# Fitting a minibinder to a Streptomyces AMP-binding protein

A tyrosine sits on one of the target's helices, at the edge of a patch of valines, leucines and isoleucines. Its ring offers a binder a surface to lean on, and its hydroxyl offers a hydrogen bond. The target is an AMP-binding protein from Streptomyces, possibly just one domain of it, and the minibinder has 83 residues.

Target sequence: MERAPDTVAVVCEDQRWTYREVNERANQLARLLLQAGAGPERRIALALPRSAQTITAILAVLKTGAAYVPLDPDYPRERLAYLLRDSDPTALITTTDIAATLPTPNHTTPRVLLDHPDTTARLQTL

Starting binder: SPLPNAKLTAVSVEKVDDDRRRVTLTFRSDDEEEVIELPLDKKGFFDSIEALRSVVRSFTGSREDATESLLFALIALWNFLNQ

Predicted starting complex, target first:
């Protein structure tokens, strides 16, 4: 994949995240999602704050060929429960704190917790 | 398609008010240029991302090119929103 033209500015947060660094993190997450069954015709749910991690997660899902399904934490819980059931996602990308606020109908969707040390360790090997 | 092999070459973001932004996207293919303006709303963050994605996809010829262009647009928007 060729890089966009040089005139596009690439600055993340107060830290200077290079395009390469964001892309590499998205690639690592994409490989983890592929191991979880992501791919064309599949859906990955995203329940994340408005953060740089959300950008990385969106890119990762798109790199697998899957579609993402945004689960805005501000939606009513009944709507979140419906979206989770209706989308039948292959995986849910979220954080420990947000996961605790999501509806808990007994479903078995694998969760990728971006803030969890186990996830961080796994991503570093991918 | 709008422009064969078009690439996103510039992104600018301006504040309209506390909640609203105007994003300007410039796409180029050879000597041709297309400029698109999008109103975005901070409270509809994912809707705003889908609007950006839709525009980027309409100007790029492949999923990989669209993903690369979207990367730059999202990072530019993120940097503006966090200043």
């Amino acid at each position: 994949m060729e890089r966009a033209p040089d005139t596009v500015a690439v600055v993340c947060e107060d830290q200077r995240w290079t395009y390469r660094e964001v892309n590499e993190r998205a690639n690592q997450l994409a490989r983890l999602l592929l191991q979880a069954g992501a791919g064309p015709e599949r859906r990955i749910a995203l329940a994340l704050p408005r953060s740089a991690q959300t950008i990385t997660a969106i890119l990762a899902v798109l790199k697998t060929g899957a579609a993402y399904v945004p689960l805005d934490p501000d939606y009513p819980r009944e709507r979140l429960a419906y979206l989770l059931r209706d989308s039948d996602p292959t995986a849910l990308i979220t954080t420990t704190d947000i996961a605790a606020t999501l509806p808990t109908p007994n479903h078995t969707t694998p969760r990728v917790l971006l803030d969890h040390p186990d996830t961080t360790a796994r991503l570093q090997t991918l | 398609s709008p422009l064969p092999n078009a690439k996103l070459t510039a992104v600018s973001v301006e504040k309209v008010d506390d909640d609203r932004r105007r994003v300007t996207l410039t796409f180029r293919s050879d000597d041709e240029e297309e400029v698109i303006e999008l109103p975005l709303d901070k409270k509809g963050f994912f809707d705003s991302i889908e609007a950006l994605r839709s525009v980027v996809r309409s100007f790029t010829g492949s999923r990989e090119d669209a993903t690369e262009s979207l990367l730059f647009a999202l990072i530019a928007l993120w940097n503006f929103l966090n200043q």

That tyrosine is the target's Y19, and the binder's second helix lies against it. The binder's first helix covers target residues T54, I58, Y68 and P70, while its first strand runs near the start of the target chain. Each mutant is built on the best design so far, the working design, and compared with it. All structures and binding outcomes here are computer predictions, with nothing measured.

## R63→Y

R63, on the binder's second helix, only grazes the target's L62 and G65. If the binder takes on R63→Y, its engagement with the target will likely be impaired. The mutant has no reliable modelled pose, and such light original contacts do not explain why. R63 stays.

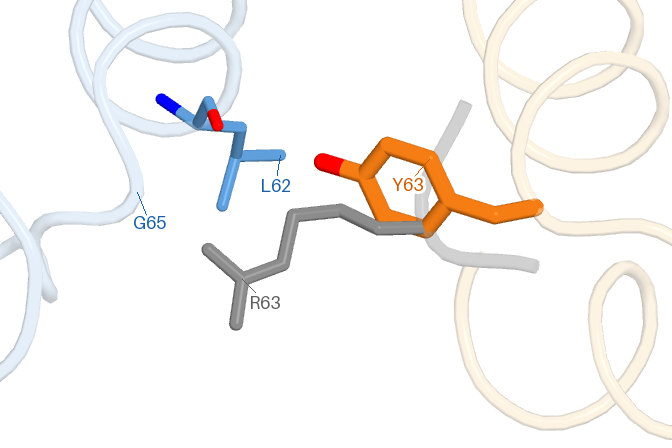
R63→Y near target L62 and G65, with the old side chain in gray, the new one in orange and target residues in blue. These views use one predicted model apiece and draw its polar contacts as dashes; the description keeps to bonds found in a majority of the models.

## K7→Q

K7, on the binder's first strand, forms a salt bridge with the target's E2. The predicted outcome of K7→Q is essentially no change in affinity. The neutral glutamine finds no lasting partner, which suggests that the bridge is worth little, as exposed ion pairs often are. The working design keeps K7.

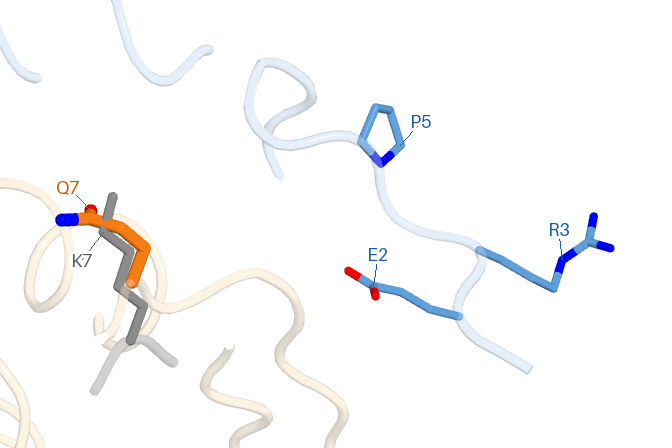
K7→Q with target E2, R3 and P5.

## F46→W

F46, on the binder's first helix, rests against the target's T54 and P70. In terms of predicted binding, F46→W makes the binder far superior to the working design. The pose shifts, and the tryptophan keeps both contacts while reaching the target's I58 and Y68. Its larger ring probably covers this mostly nonpolar patch more completely. W46 is carried forward.

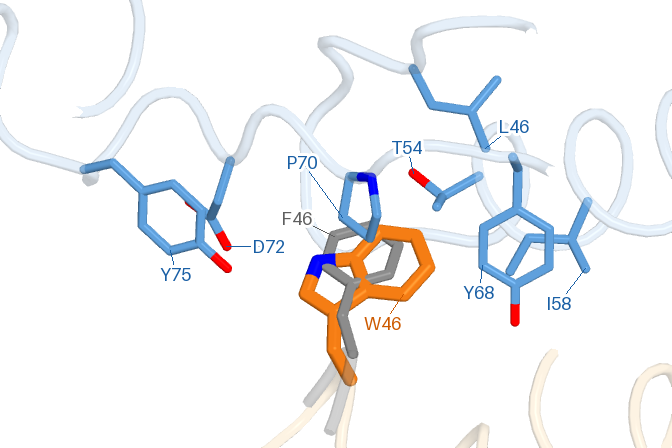
F46→W among target T54, I58, Y68 and P70.

## W46→L + F72→W

The binder's W46 spans the target's T54, I58, Y68 and P70, and its F72, on the second helix, leans on the target's Y19. Here W46→L + F72→W sharply lowers predicted binding. No dependable pose emerges. Leucine may underfill one site, or tryptophan may crowd the other, but the pair cannot tell us which. Neither is kept.

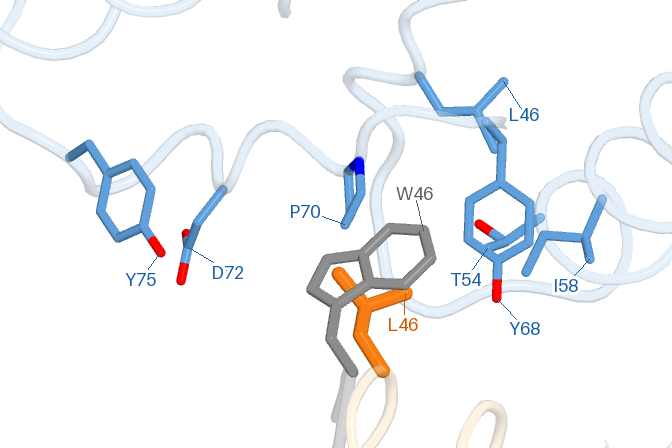
W46→L among target T54, I58, Y68 and P70.

## L71→G

L71, on the binder's second helix, sits against the target's Y19, N23 and L59. With L71→G, engagement with the target will likely be greatly enhanced.

Glycine only brushes Y19 and L59, but the binder settles into a new pose. Its T9 and V11 gain backbone hydrogen bonds to the target's A9 and V11, respectively, pairing strand with strand. The binder's I75 also reaches target W17, though its L74 leaves target L59. Leucine was perhaps propping the proteins apart, and removing it seems to outweigh glycine's usual cost in a helix. G71 joins the working design.

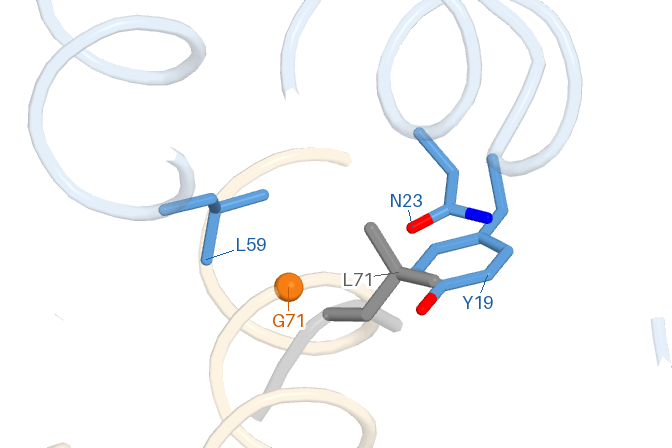
L71→G beside target Y19, N23 and L59.

## E68→D

The binder's E68, on the second helix, lies against the target's Y19. For E68→D, the prediction is a loss of affinity, even though aspartate makes a salt bridge with target R3 and a hydrogen bond to Y19. The contacts do not account for this, although aspartate is generally a poorer helix former than glutamate. E68 remains.

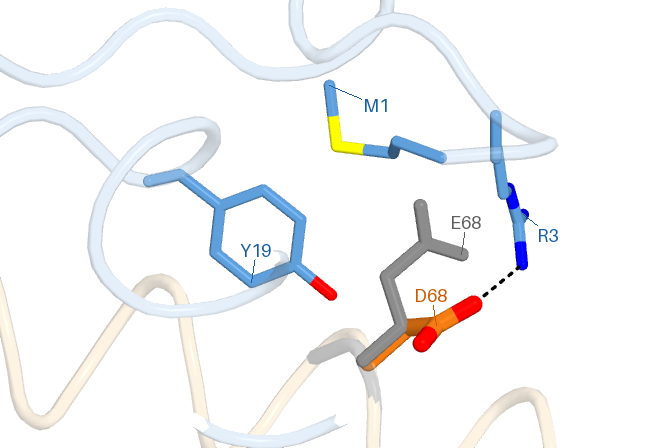
E68→D with target M1, R3 and Y19.

## E50→A

E50, on the binder's first helix, hydrogen-bonds to the target's Y68. E50→A presumably leaves the binder on par with the working design. Alanine makes no persistent contact, and the binder's N79 also loses its hydrogen bond to the backbone of target R16. Both bonds look dispensable, perhaps because water can replace them. The substitution is not adopted.

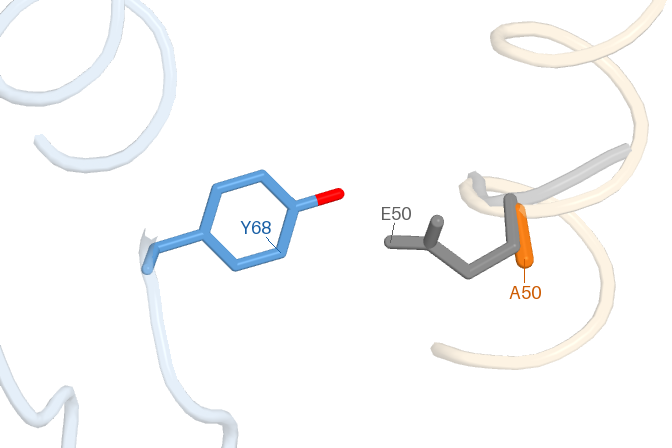
E50→A next to target Y68.

## S12→I + W46→V

S12, on the binder's first strand, touches the target's V11, while W46 covers its four-residue patch. Here S12→I + W46→V lowers modelled binding steeply. The isoleucine meets target A9 instead, and the valine holds only target P70. Lost coverage at position 46 is a plausible cause, but an effect of I12 cannot be separated out. Both are dropped.

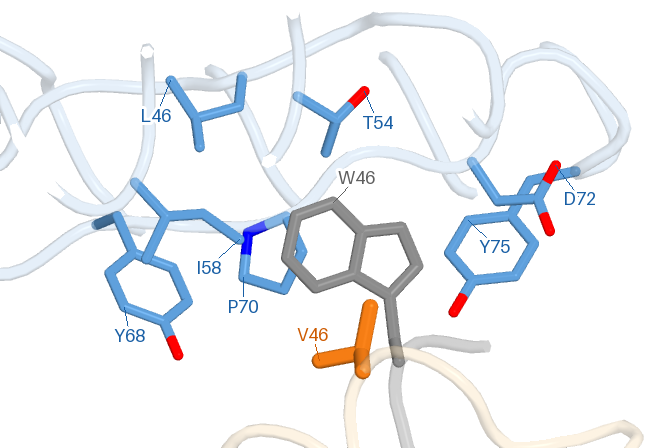
W46→V among target T54, I58, Y68 and P70.

## I75→V

I75, on the binder's second helix, nestles against the target's W17, Y19 and V22. If the binder takes on I75→V, its engagement will likely be preserved. Valine, one carbon smaller, gives up W17 but retains Y19 and V22, which may be the contacts that matter more. The working design keeps isoleucine.

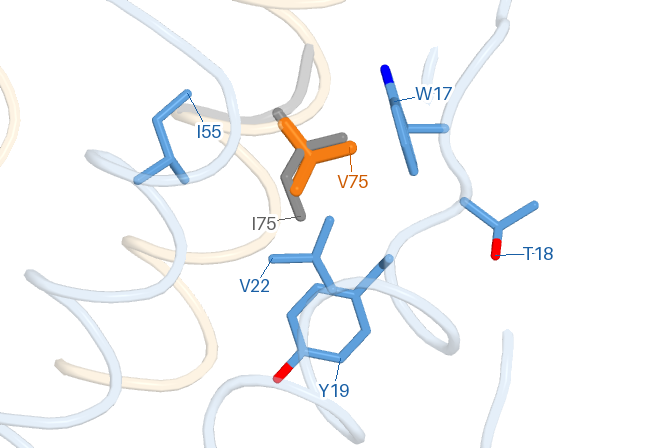
I75→V with target W17, Y19 and V22.

## F45→Q

F45, on the binder's first helix, lies across the target's R50 and T54. The predicted result of F45→Q is about the same affinity. Glutamine keeps R50 and loses T54, while the backbone of the binder's K42 gains a hydrogen bond to R50. A polar side chain appears acceptable beside this arginine, and the new bond may compensate. F45 stays.

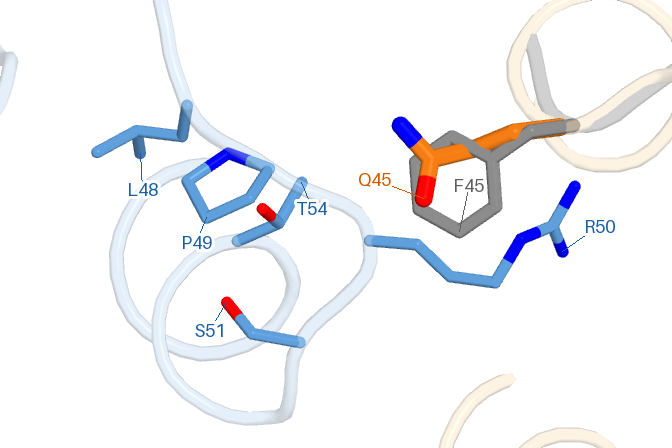
F45→Q near target R50, S51 and T54.

## R53→V

R53, on the binder's first helix, rests on the target's L62. For binding, R53→V presumably makes the binder inferior to the working design.

Valine scarcely reaches target Y68, and the pose moves. The binder's W46 picks up target L46, but the strand bonds from binder T9 and V11 disappear, as does the bond from its K43 backbone to target R50. Arginine's long stem may help set the binder's angle, so R53 is retained.

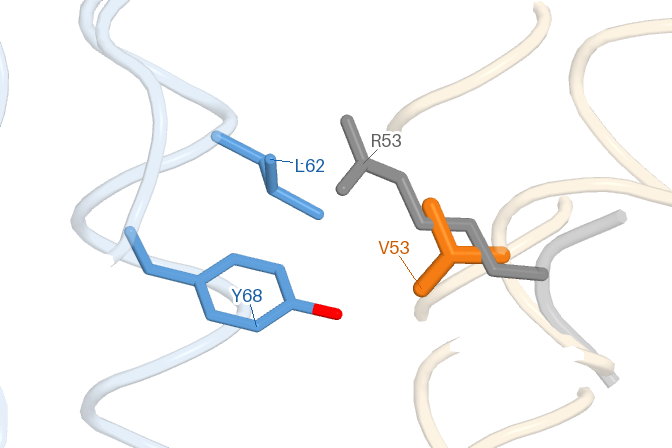
R53→V with target L62 and Y68.

## F45→L

The binder's F45 again starts out against the target's R50 and T54. Here F45→L lowers predicted binding. Leucine holds only R50, and although binder L74 gains target I58, the K43 backbone bond to R50 is lost. Glutamine also gave up T54 without a penalty, so the difference may lie in the bonding around R50. The substitution is discarded.

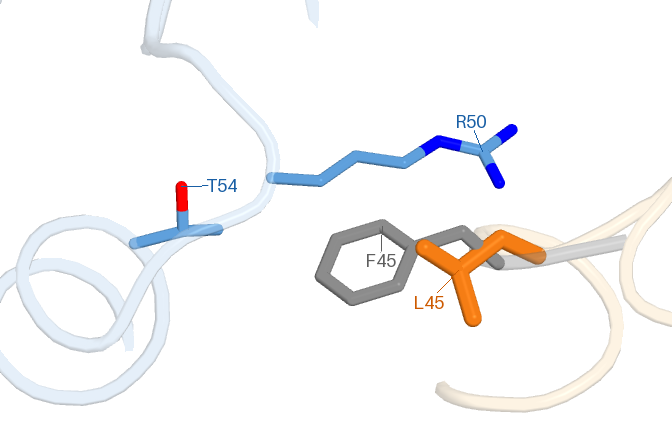
F45→L beside target R50 and T54.

## G71→F

The binder's G71 makes only glancing contact with the target's Y19 and L59. With G71→F, engagement will likely be severely impaired.

The ring touches target Y19, N23, L59 and K63, and the pose changes. Some contacts form elsewhere, but the binder's R53, I75 and W78 lose target L62, W17 and R50, respectively. Like leucine, phenylalanine touches more than glycine and fares much worse, suggesting that bulk here obstructs the fit. G71 stays.

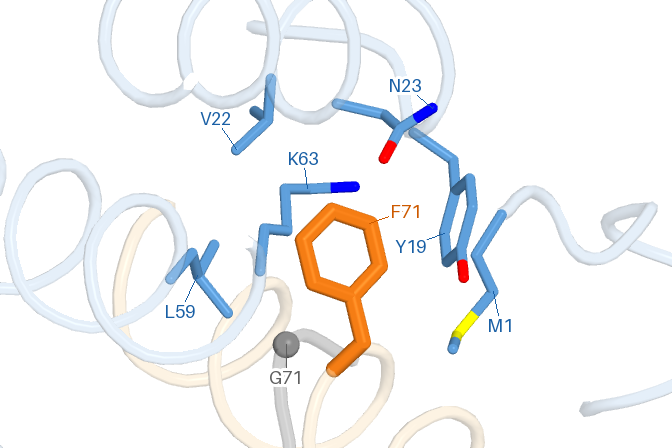
G71→F among target Y19, N23, L59 and K63.

## L70→Y + W78→Y

On the binder's second helix, L70 skims the target's I58 and L62, and W78 lies over its R50, S51, A52 and I55. The prediction for L70→Y + W78→Y is a large loss of affinity.

The binder's Y70 presses on I58 and L62 and hydrogen-bonds to target Y68, while its Y78 loses R50. Binder V11 forfeits its strand bonds, and binder R53 leaves L62. Crowding by Y70 could be responsible, but neither substitution is tested alone. Neither is carried forward.

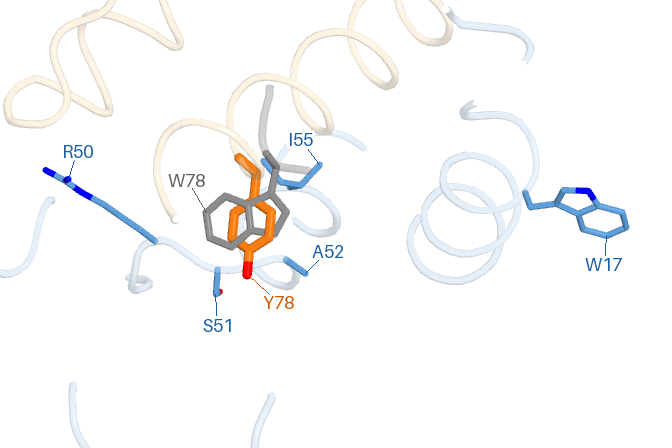
W78→Y near target R50, S51, A52 and I55.

## F72→H + W78→Q

The binder's F72 now contacts the target's V8, V10 and Y19, while W78 covers target R50, S51, A52 and I55. In terms of binding, F72→H + W78→Q presumably makes the binder superior to the working design.

Histidine keeps V8 and Y19 and trades V10 for P5. Glutamine keeps everything but R50, just as tyrosine did. Smaller, more polar side chains may suit these spots beside target loops, though the credit belongs to the pair. Both enter the working design.

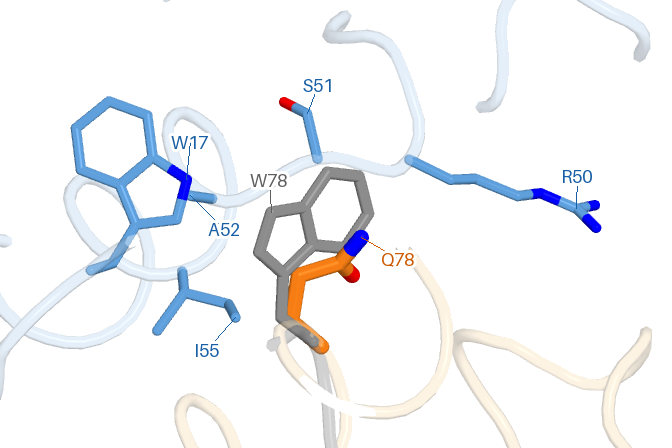
W78→Q near target R50, S51, A52 and I55.

## K7→R + F80→W

In the current pose the binder's K7 has no stable partner, and F80, on the second helix, just brushes the target's C12. Here K7→R + F80→W keeps predicted binding steady.

Arginine forms a salt bridge with target D6, and tryptophan makes no lasting contact. The binder's V13 adds a backbone bond to target V11, and its V13 and K15 reach target C12 and E13. Meanwhile its S12, K43 and F45 each lose a contact. Gains and losses may cancel, and the pair is not adopted.

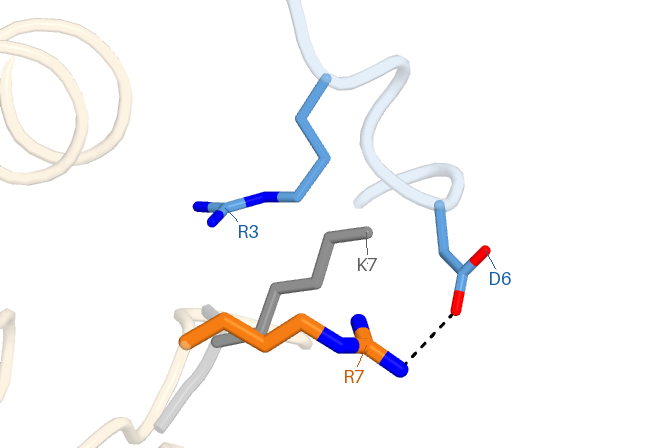
K7→R with target R3 and D6.

## What this target wants

The best design carries F46→W + L71→G + F72→H + W78→Q. It is predicted to bind far better than the starting binder, with a confidently modelled interface.

Final binder: SPLPNAKLTAVSVEKVDDDRRRVTLTFRSDDEEEVIELPLDKKGFWDSIEALRSVVRSFTGSREDATESLGHALIALQNFLNQ

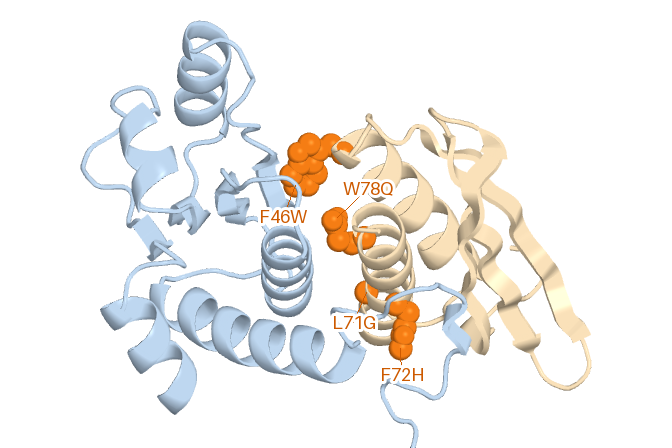
The final complex, with the target in pale blue, the binder in pale orange and the side chains that differ from the start as orange spheres.

The predictions favor a large aromatic at binder position 46, where tryptophan covers the target's T54, I58, Y68 and P70. At position 71 they favor glycine, which apparently lets the binder settle so that its T9 and V11 pair with the target's strand. They also favor arginine over valine at 53, against target L62, and a branched hydrophobe at 75, either isoleucine or valine, against target Y19 and V22.

At binder positions 72 and 78, histidine and glutamine are favored as a pair. Position 45 accepts phenylalanine or glutamine, while the side-chain polar bonds from 7 and 50 seem optional.

The substitutions to avoid, by these predictions, are bulk at binder position 71, tyrosine at 63, aspartate at 68 and leucine at 45. Shrinking W46 and pairing tyrosines at 70 and 78 also look risky, though the evidence comes from double mutants. Extra contacts alone are a poor guide here: the favored binder fills the patch at 46 and leaves room at 71.